Q: A glutamate on one helix of the target meets four side chains of the binder, and three of them sit within a single stretch of contacts that also includes its neighbouring lysine and a nearby threonine. The target is the putative Se/S carrier protein-like domain-containing protein from Bacillota, and the binder is a small helical protein of 94 residues.
Target sequence: MLHYLLMCRSLTYAQRASRALERIGITAIITKAPKSATGQGCSYCVKVSEKNLTRSIATLNTAGLGPTRIFLVLDDGSVQEVS
Starting binder sequence: SELIEESLREVRREFPSISSEILTLFQVVAPSLERAARAAAAGGDDDDDEVAEAAEAARANVEAFAEVLREEGFEDMERLMGHLRRLFARLRSQ
Which residues are these, and what is the evidence behind the answers?

A: The glutamate is Glu50 of the target. In the starting model it forms a salt bridge with the binder's Arg35 and touches Ser32, Ala57 and Asn61, the last of which hydrogen-bonds to its backbone. Helices 2 and 3 of the binder supply nearly all the contacts. Nothing here is measured: the structures are computed, and each change in binding is a structure-prediction model's rating of that mutant's interface.

Q: Start with helix 3, at the position facing that glutamate. Does p.Ala57Met make the binder stick better to the target?

A: No, predicted binding is far worse, so the parent stays as it is. In the parent, Ala57 rests against the target's Glu50 and Lys51. With methionine there, the model no longer settles on a trustworthy complex. The likely reason is size: a long side chain replaces a very small one where the two proteins are close.

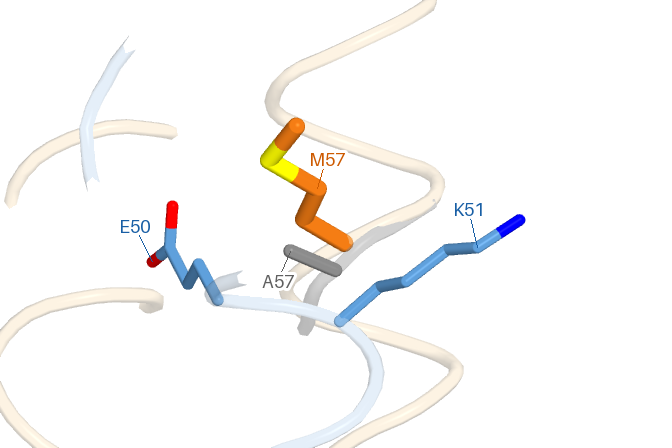
Close-up of p.Ala57Met with the target's Glu50 and Lys51; the old side chain is gray, the new one orange and the target's residues blue. Only one of the repeated predictions is pictured each time, with dashes for its possible hydrogen bonds; the text follows the consensus of the predictions, so the two can differ.

Q: What happens to binding if we go with p.Glu53Ile and p.Phe65Asn together, both on helix 3?

A: It gets much weaker, by prediction, and neither mutation is kept. In the parent, Glu53 lies against the target's Met1, while Phe65 only grazes Thr54. The double mutant gives no dependable placement on the target, so its new contacts can't be read. One mutation removes a charge and the other swaps a large aromatic ring for a small polar group. Either could be responsible, and this mutant can't separate them.

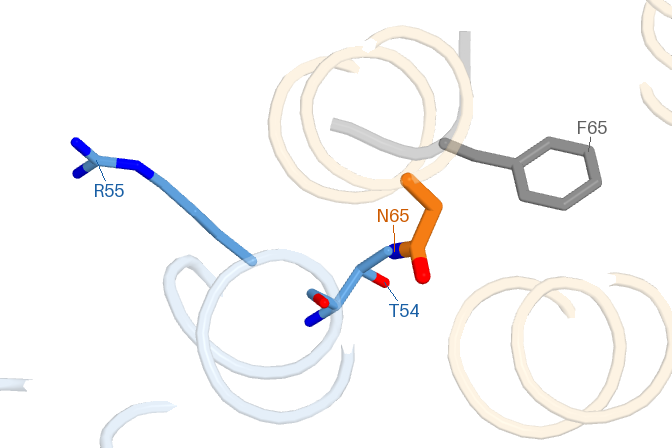
Close-up of p.Phe65Asn, laid onto the earlier design's pose, with the target's Thr54 and Arg55.

Q: Does p.Ala64Leu, also on helix 3, weaken or strengthen the grip of this binder on the target?

A: It weakens it greatly, according to the model, and the parent is unchanged. Ala64 normally nestles against the target's Thr54 and Arg55. In the mutant the binder docks differently, and Leu64 touches the target's Ile30 and Thr31 instead. The added bulk probably doesn't fit at the original spot.

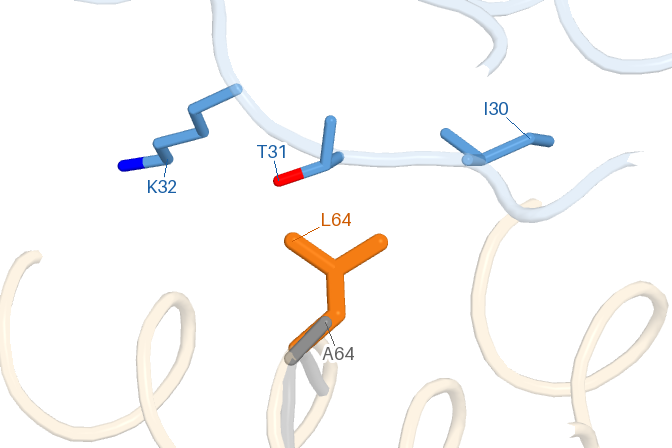
Close-up of p.Ala64Leu, with the old binder laid onto the new pose and the target's Ile30, Thr31 and Lys32 drawn.

Q: Take p.Arg35Lys on helix 2 with p.Ala64Gly on helix 3. Does the pair strengthen or weaken the complex with the target?

A: It weakens it, and the predicted loss is large; the parent keeps Arg35 and Ala64. Arg35 contacts the target's Leu2 and forms the salt bridge with Glu50, while Ala64 touches Thr54 and Arg55. The model finds no reliable arrangement for the double mutant. Lysine keeps the positive charge, so charge alone may not be enough at position 35, but the loss of alanine's methyl group at 64 could equally be to blame.

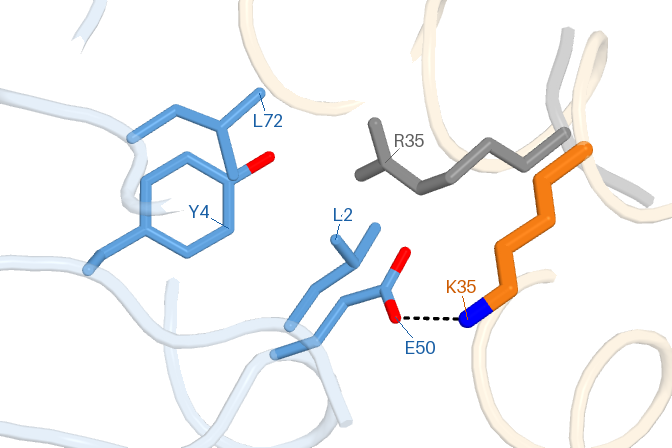
Close-up of p.Arg35Lys with the target's Leu2, Tyr4, Glu50 and Leu72.

Q: What does p.Val29Thr, on helix 2, do to affinity for the target?

A: It reduces it sharply in the prediction, so valine stays. Val29 sits against the target's Thr54, and the mutant has no pose worth trusting. Valine and threonine are close in size, so the difference is mainly polarity: a hydroxyl group takes the place of a methyl. That suggests this spot favors a greasy side chain.

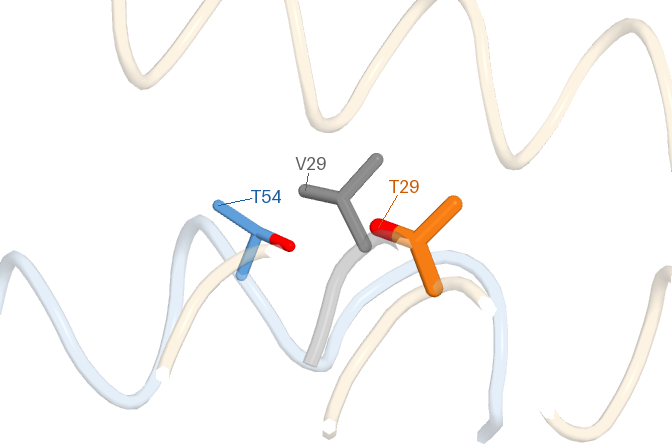
Close-up of p.Val29Thr, laid onto the earlier design's pose, with the target's Thr54.

Q: What's the effect of p.Ser32Asp on binding to the target? This is one helical turn further along helix 2.

A: Negative, and strongly so in the model; the parent keeps Ser32. That serine lies against the target's Glu50. Aspartate brings a negative charge towards one that is already there, and repulsion is the probable cause. No well-defined complex is predicted for the mutant, so the clash of charges remains an inference.

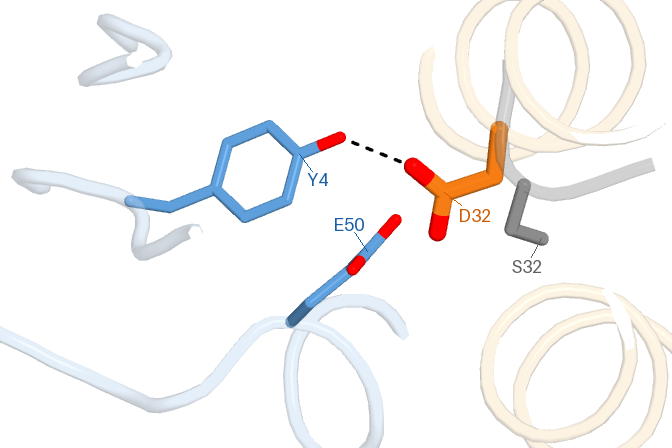
Close-up of p.Ser32Asp with the target's Tyr4 and Glu50.

Q: Does p.Glu56Gln make the binder stick better to the target? This residue is on helix 3, next to Ala57.

A: No, predicted binding stays roughly where it was, and the mutation is not carried forward. Glu56 has no lasting contact with the target, and Gln56 makes only a light one with Lys51. Removing the negative charge changes little, probably because the side chain does so little at the interface either way.

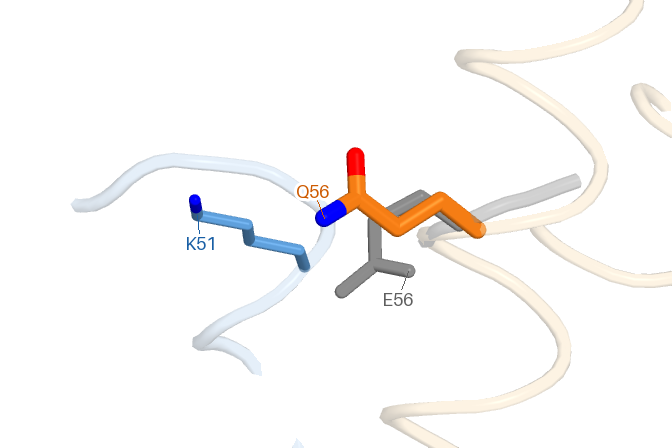
Close-up of p.Glu56Gln with the target's Lys51.

Q: What happens to binding if we go with p.Gln27Arg, on helix 2?

A: It improves, by prediction, and Arg27 becomes part of the parent. Gln27 just brushes the target's Ser83, the last residue of the sequence shown. Arg27 rests firmly against Ser83 and hydrogen-bonds to its backbone. A longer, positively charged side chain seems better able to reach this end of the target.

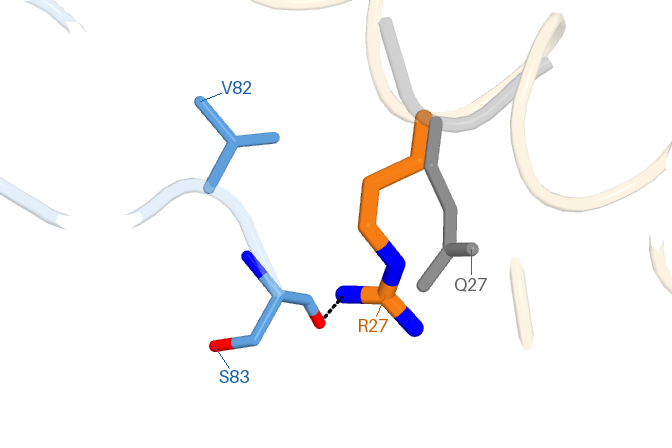
Close-up of p.Gln27Arg with the target's Val82 and Ser83.

Q: With Arg27 in place, does combining p.Glu21Asp on helix 2 with p.Glu71Arg on helix 3 weaken or strengthen the grip on the target?

A: The model expects a stronger grip, and both mutations join the parent. Glu21 has only a fleeting contact with the target's Asn61, whereas Asp21 sits squarely against it. The binder's Leu25 also gains a contact with the target's Ala58. Residue 71 has no steady contact before or after, although its charge is reversed. The contacts point towards position 21, but the two mutations arrive together and the credit can't be divided.

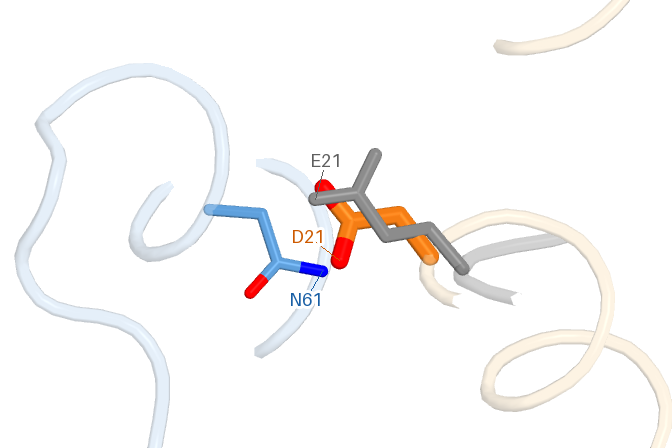
Close-up of p.Glu21Asp with the target's Asn61.

Q: Now p.Arg27Lys with p.Pro31Ala, both on helix 2. Does the pair strengthen or weaken the complex with the target?

A: It does neither to any clear degree in the prediction, so Arg27 and Pro31 remain. Lys27 still lies against the target's Ser83 but loses the hydrogen bond to its backbone. Pro31 touches Tyr4 lightly, and Ala31 has no steady contact. Lysine is also long and positive, which may be why the change at 27 is tolerated, though one mutation could be masking the other.

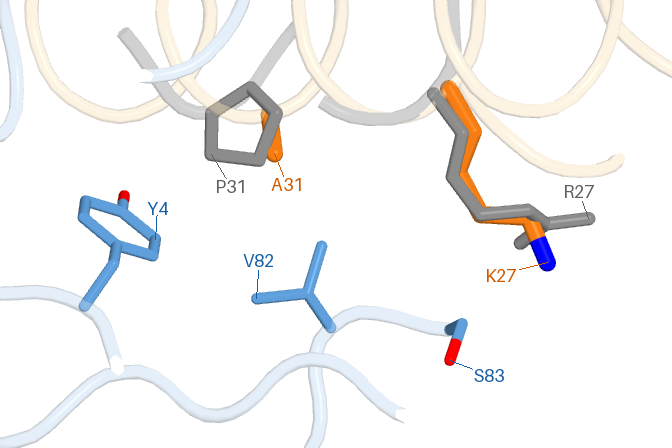
Close-up of p.Arg27Lys and p.Pro31Ala with the target's Tyr4, Val82 and Ser83.

Q: Back to position 57 on helix 3. What does p.Ala57Leu do to affinity for the target?

A: It reduces it by a wide margin, the model predicts, and alanine stays. This time there is a pose to inspect. Leu57 still touches the target's Glu50 and Lys51, and the binder's Arg35 even gains a hydrogen bond to Tyr4, but Ala60 loses its contact with Lys51. These contacts don't account for so large a drop. Since methionine fared badly here too, crowding by a bigger side chain is the simplest reading.

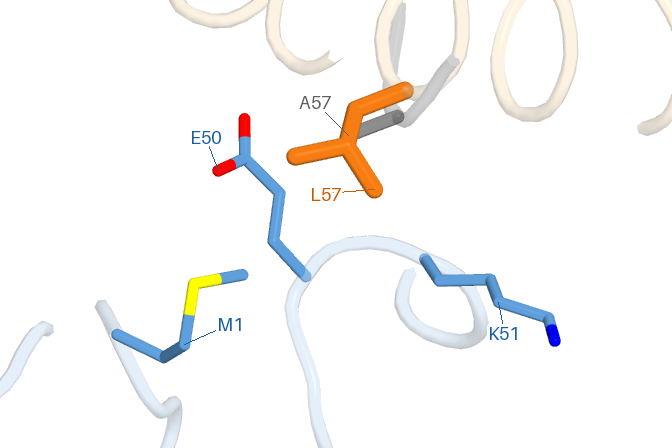
Close-up of p.Ala57Leu with the target's Met1, Glu50 and Lys51.

Q: What's the effect of p.Glu5Arg on binding to the target? This one is on helix 1.

A: Neutral, as predicted, and the parent keeps Glu5. The glutamate grazes the target's Ser83, and the arginine has no steady contact. Even a reversal of charge matters little here, presumably because the residue is at the margin of the interface.

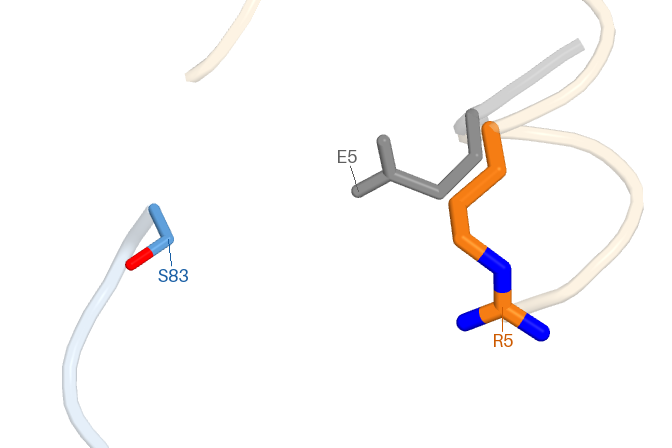
Close-up of p.Glu5Arg with the target's Ser83.

Q: Does p.Pro31Val, on helix 2, make the binder stick better to the target?

A: Yes, binding is predicted to improve, and Val31 enters the parent. Pro31 meets only the target's Tyr4, and lightly. Val31 touches both Tyr4 and Val82, though still lightly, while Arg27 gives up its contact with Ser83. A greasy side chain beside an aromatic ring and another valine is a plausible source of the gain, but such slight contacts don't fully explain it.

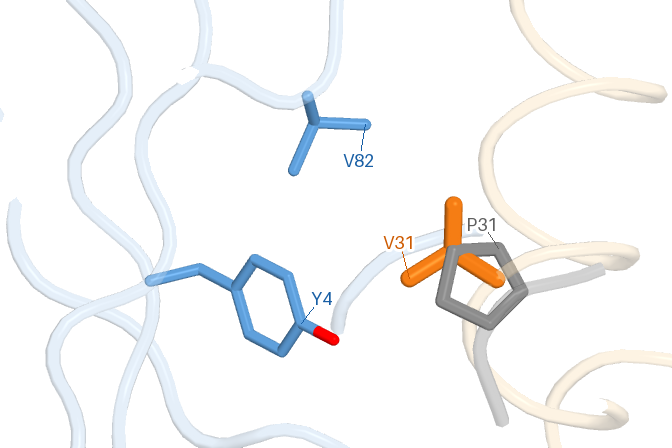
Close-up of p.Pro31Val with the target's Tyr4 and Val82.

Q: What happens to binding if we go with p.Asp21Gly, leaving Arg71 in place?

A: Nothing much; the model has it roughly unchanged, and Asp21 stays. The aspartate's contact with the target's Asn61 shrinks to a faint one with glycine, which has no side chain to offer. So with Arg71 present, the aspartate side chain seems to add little. That leaves open how much of the earlier paired gain came from position 71, which has no contact to explain it.

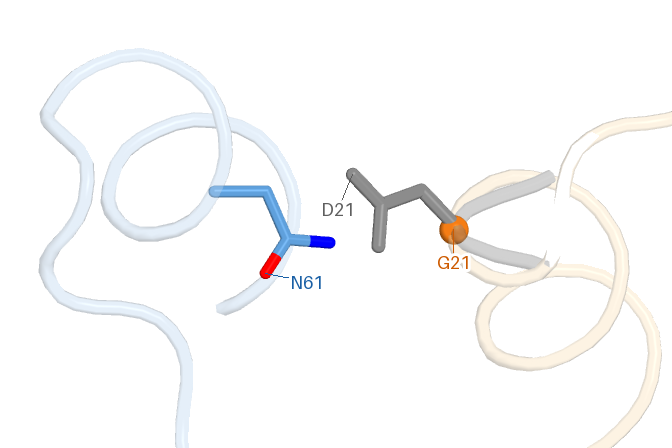
Close-up of p.Asp21Gly with the target's Asn61.

Q: Does p.Asn61Leu together with p.Phe65Ala, both on helix 3, weaken or strengthen the grip on the target?

A: It weakens it severely in the prediction, and neither mutation is kept. The binder's Asn61 hydrogen-bonds to the backbone of the target's Glu50 and Thr54, and to Thr54's side chain. Leucine's side chain can't form hydrogen bonds, which probably costs a good deal. Phe65 only skims Thr54, but its ring is lost at the same time, so the blame stays shared. No credible pose is available to settle it.

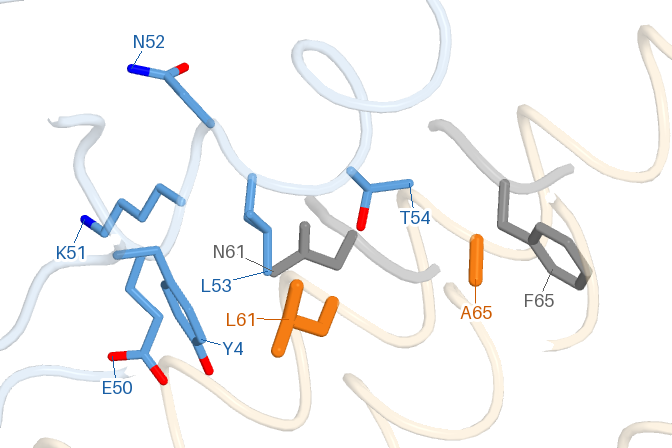
Close-up of p.Asn61Leu and p.Phe65Ala with the target's Tyr4, Glu50, Lys51, Asn52, Leu53 and Thr54.

Q: Return to position 32 on helix 2. Does p.Ser32Leu strengthen or weaken the complex with the target?

A: It does neither, by prediction, and serine stays. In the current parent, Ser32 has only a loose contact with the target's Glu50; Leu32 makes a fuller one, and Arg27 regains Ser83. Against that, Leu25 loses Ala58, Val29 loses Thr54, and Arg35 sits less closely against Glu50. Gains and losses may simply offset each other. Unlike aspartate, leucine brings no negative charge towards Glu50.

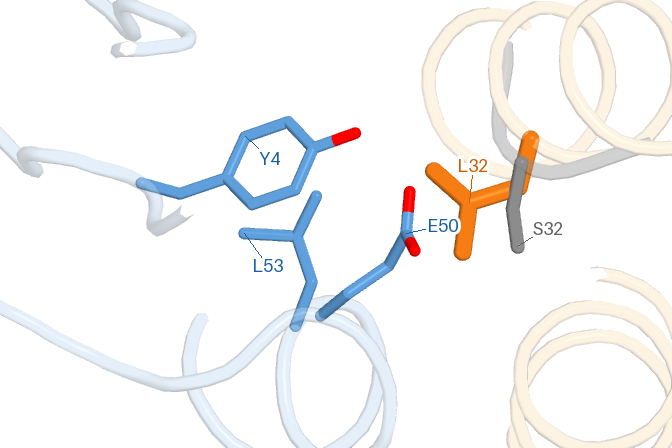
Close-up of p.Ser32Leu with the target's Tyr4, Glu50 and Leu53.

Q: What does p.Ser93Ala, near the end of helix 4, do to affinity for the target?

A: It leaves it about the same in the model, so Ser93 is retained. Neither side chain has a steady contact with the target. Arg35 does lose some of its contact with Glu50, but nothing at position 93 explains that. A small change this far from the interface would be expected to matter little.

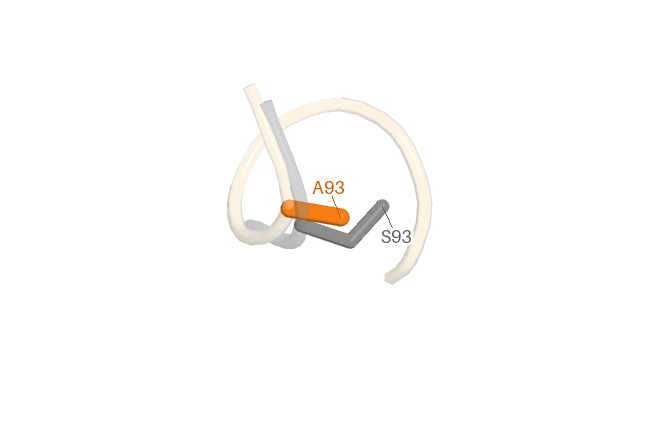
Close-up of p.Ser93Ala, with no target residue close enough to be drawn.

Q: Which design comes out best overall, and what does it carry?

A: The best is the parent as it now stands, with p.Gln27Arg, p.Glu21Asp, p.Glu71Arg and p.Pro31Val. Its predicted binding is far better than that of the starting design, and the model is confident of the interface. Arg27 now lies against the target's Val82, and the salt bridge between Arg35 and Glu50 is intact.
Final binder sequence: SELIEESLREVRREFPSISSDILTLFRVVAVSLERAARAAAAGGDDDDDEVAEAAEAARANVEAFAEVLRREGFEDMERLMGHLRRLFARLRSQ

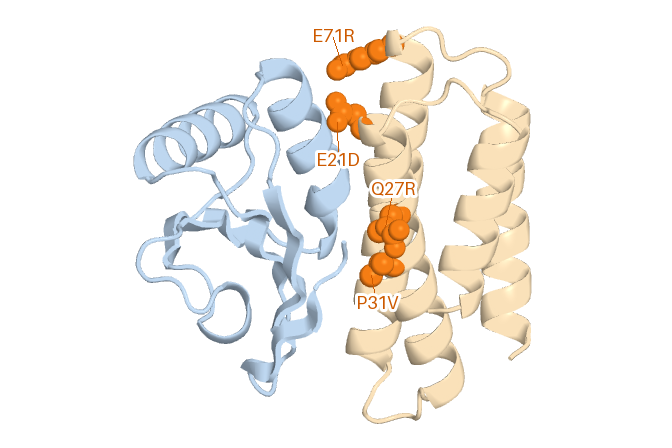
The whole final complex, with the target pale blue, the binder pale orange and the side chains that differ from the start shown as orange spheres.

Q: So what does this target want from a binder?

A: The predictions favor two helices laid against the target's helix from Glu50 to Asn61, with small side chains where they come close. Position 57 should stay alanine, since both larger replacements fail badly. Position 64 also favors alanine: leucine shifts the whole pose, while glycine was tried only alongside another mutation.

Near Thr54, position 29 favors a greasy valine over a polar threonine. Leu25 and Val28 supply further greasy contact with Leu53 and Ile57, though neither was varied. Asn61 of the binder looks valuable for its hydrogen bonds to Glu50 and Thr54, and Arg35 for its salt bridge to Glu50, but both were tested only in pairs. Phe65 is best left alone for the same reason: both mutants that changed it lost heavily, each with a second mutation.

Beside Glu50, position 32 tolerates serine or leucine, but a negative charge is to be avoided. Towards the target's Val82 and Ser83, a long positive side chain at 27 is favored, and valine at 31 does better than proline. Positions 5, 56 and 93 have little predicted influence, so they offer freedom rather than grip.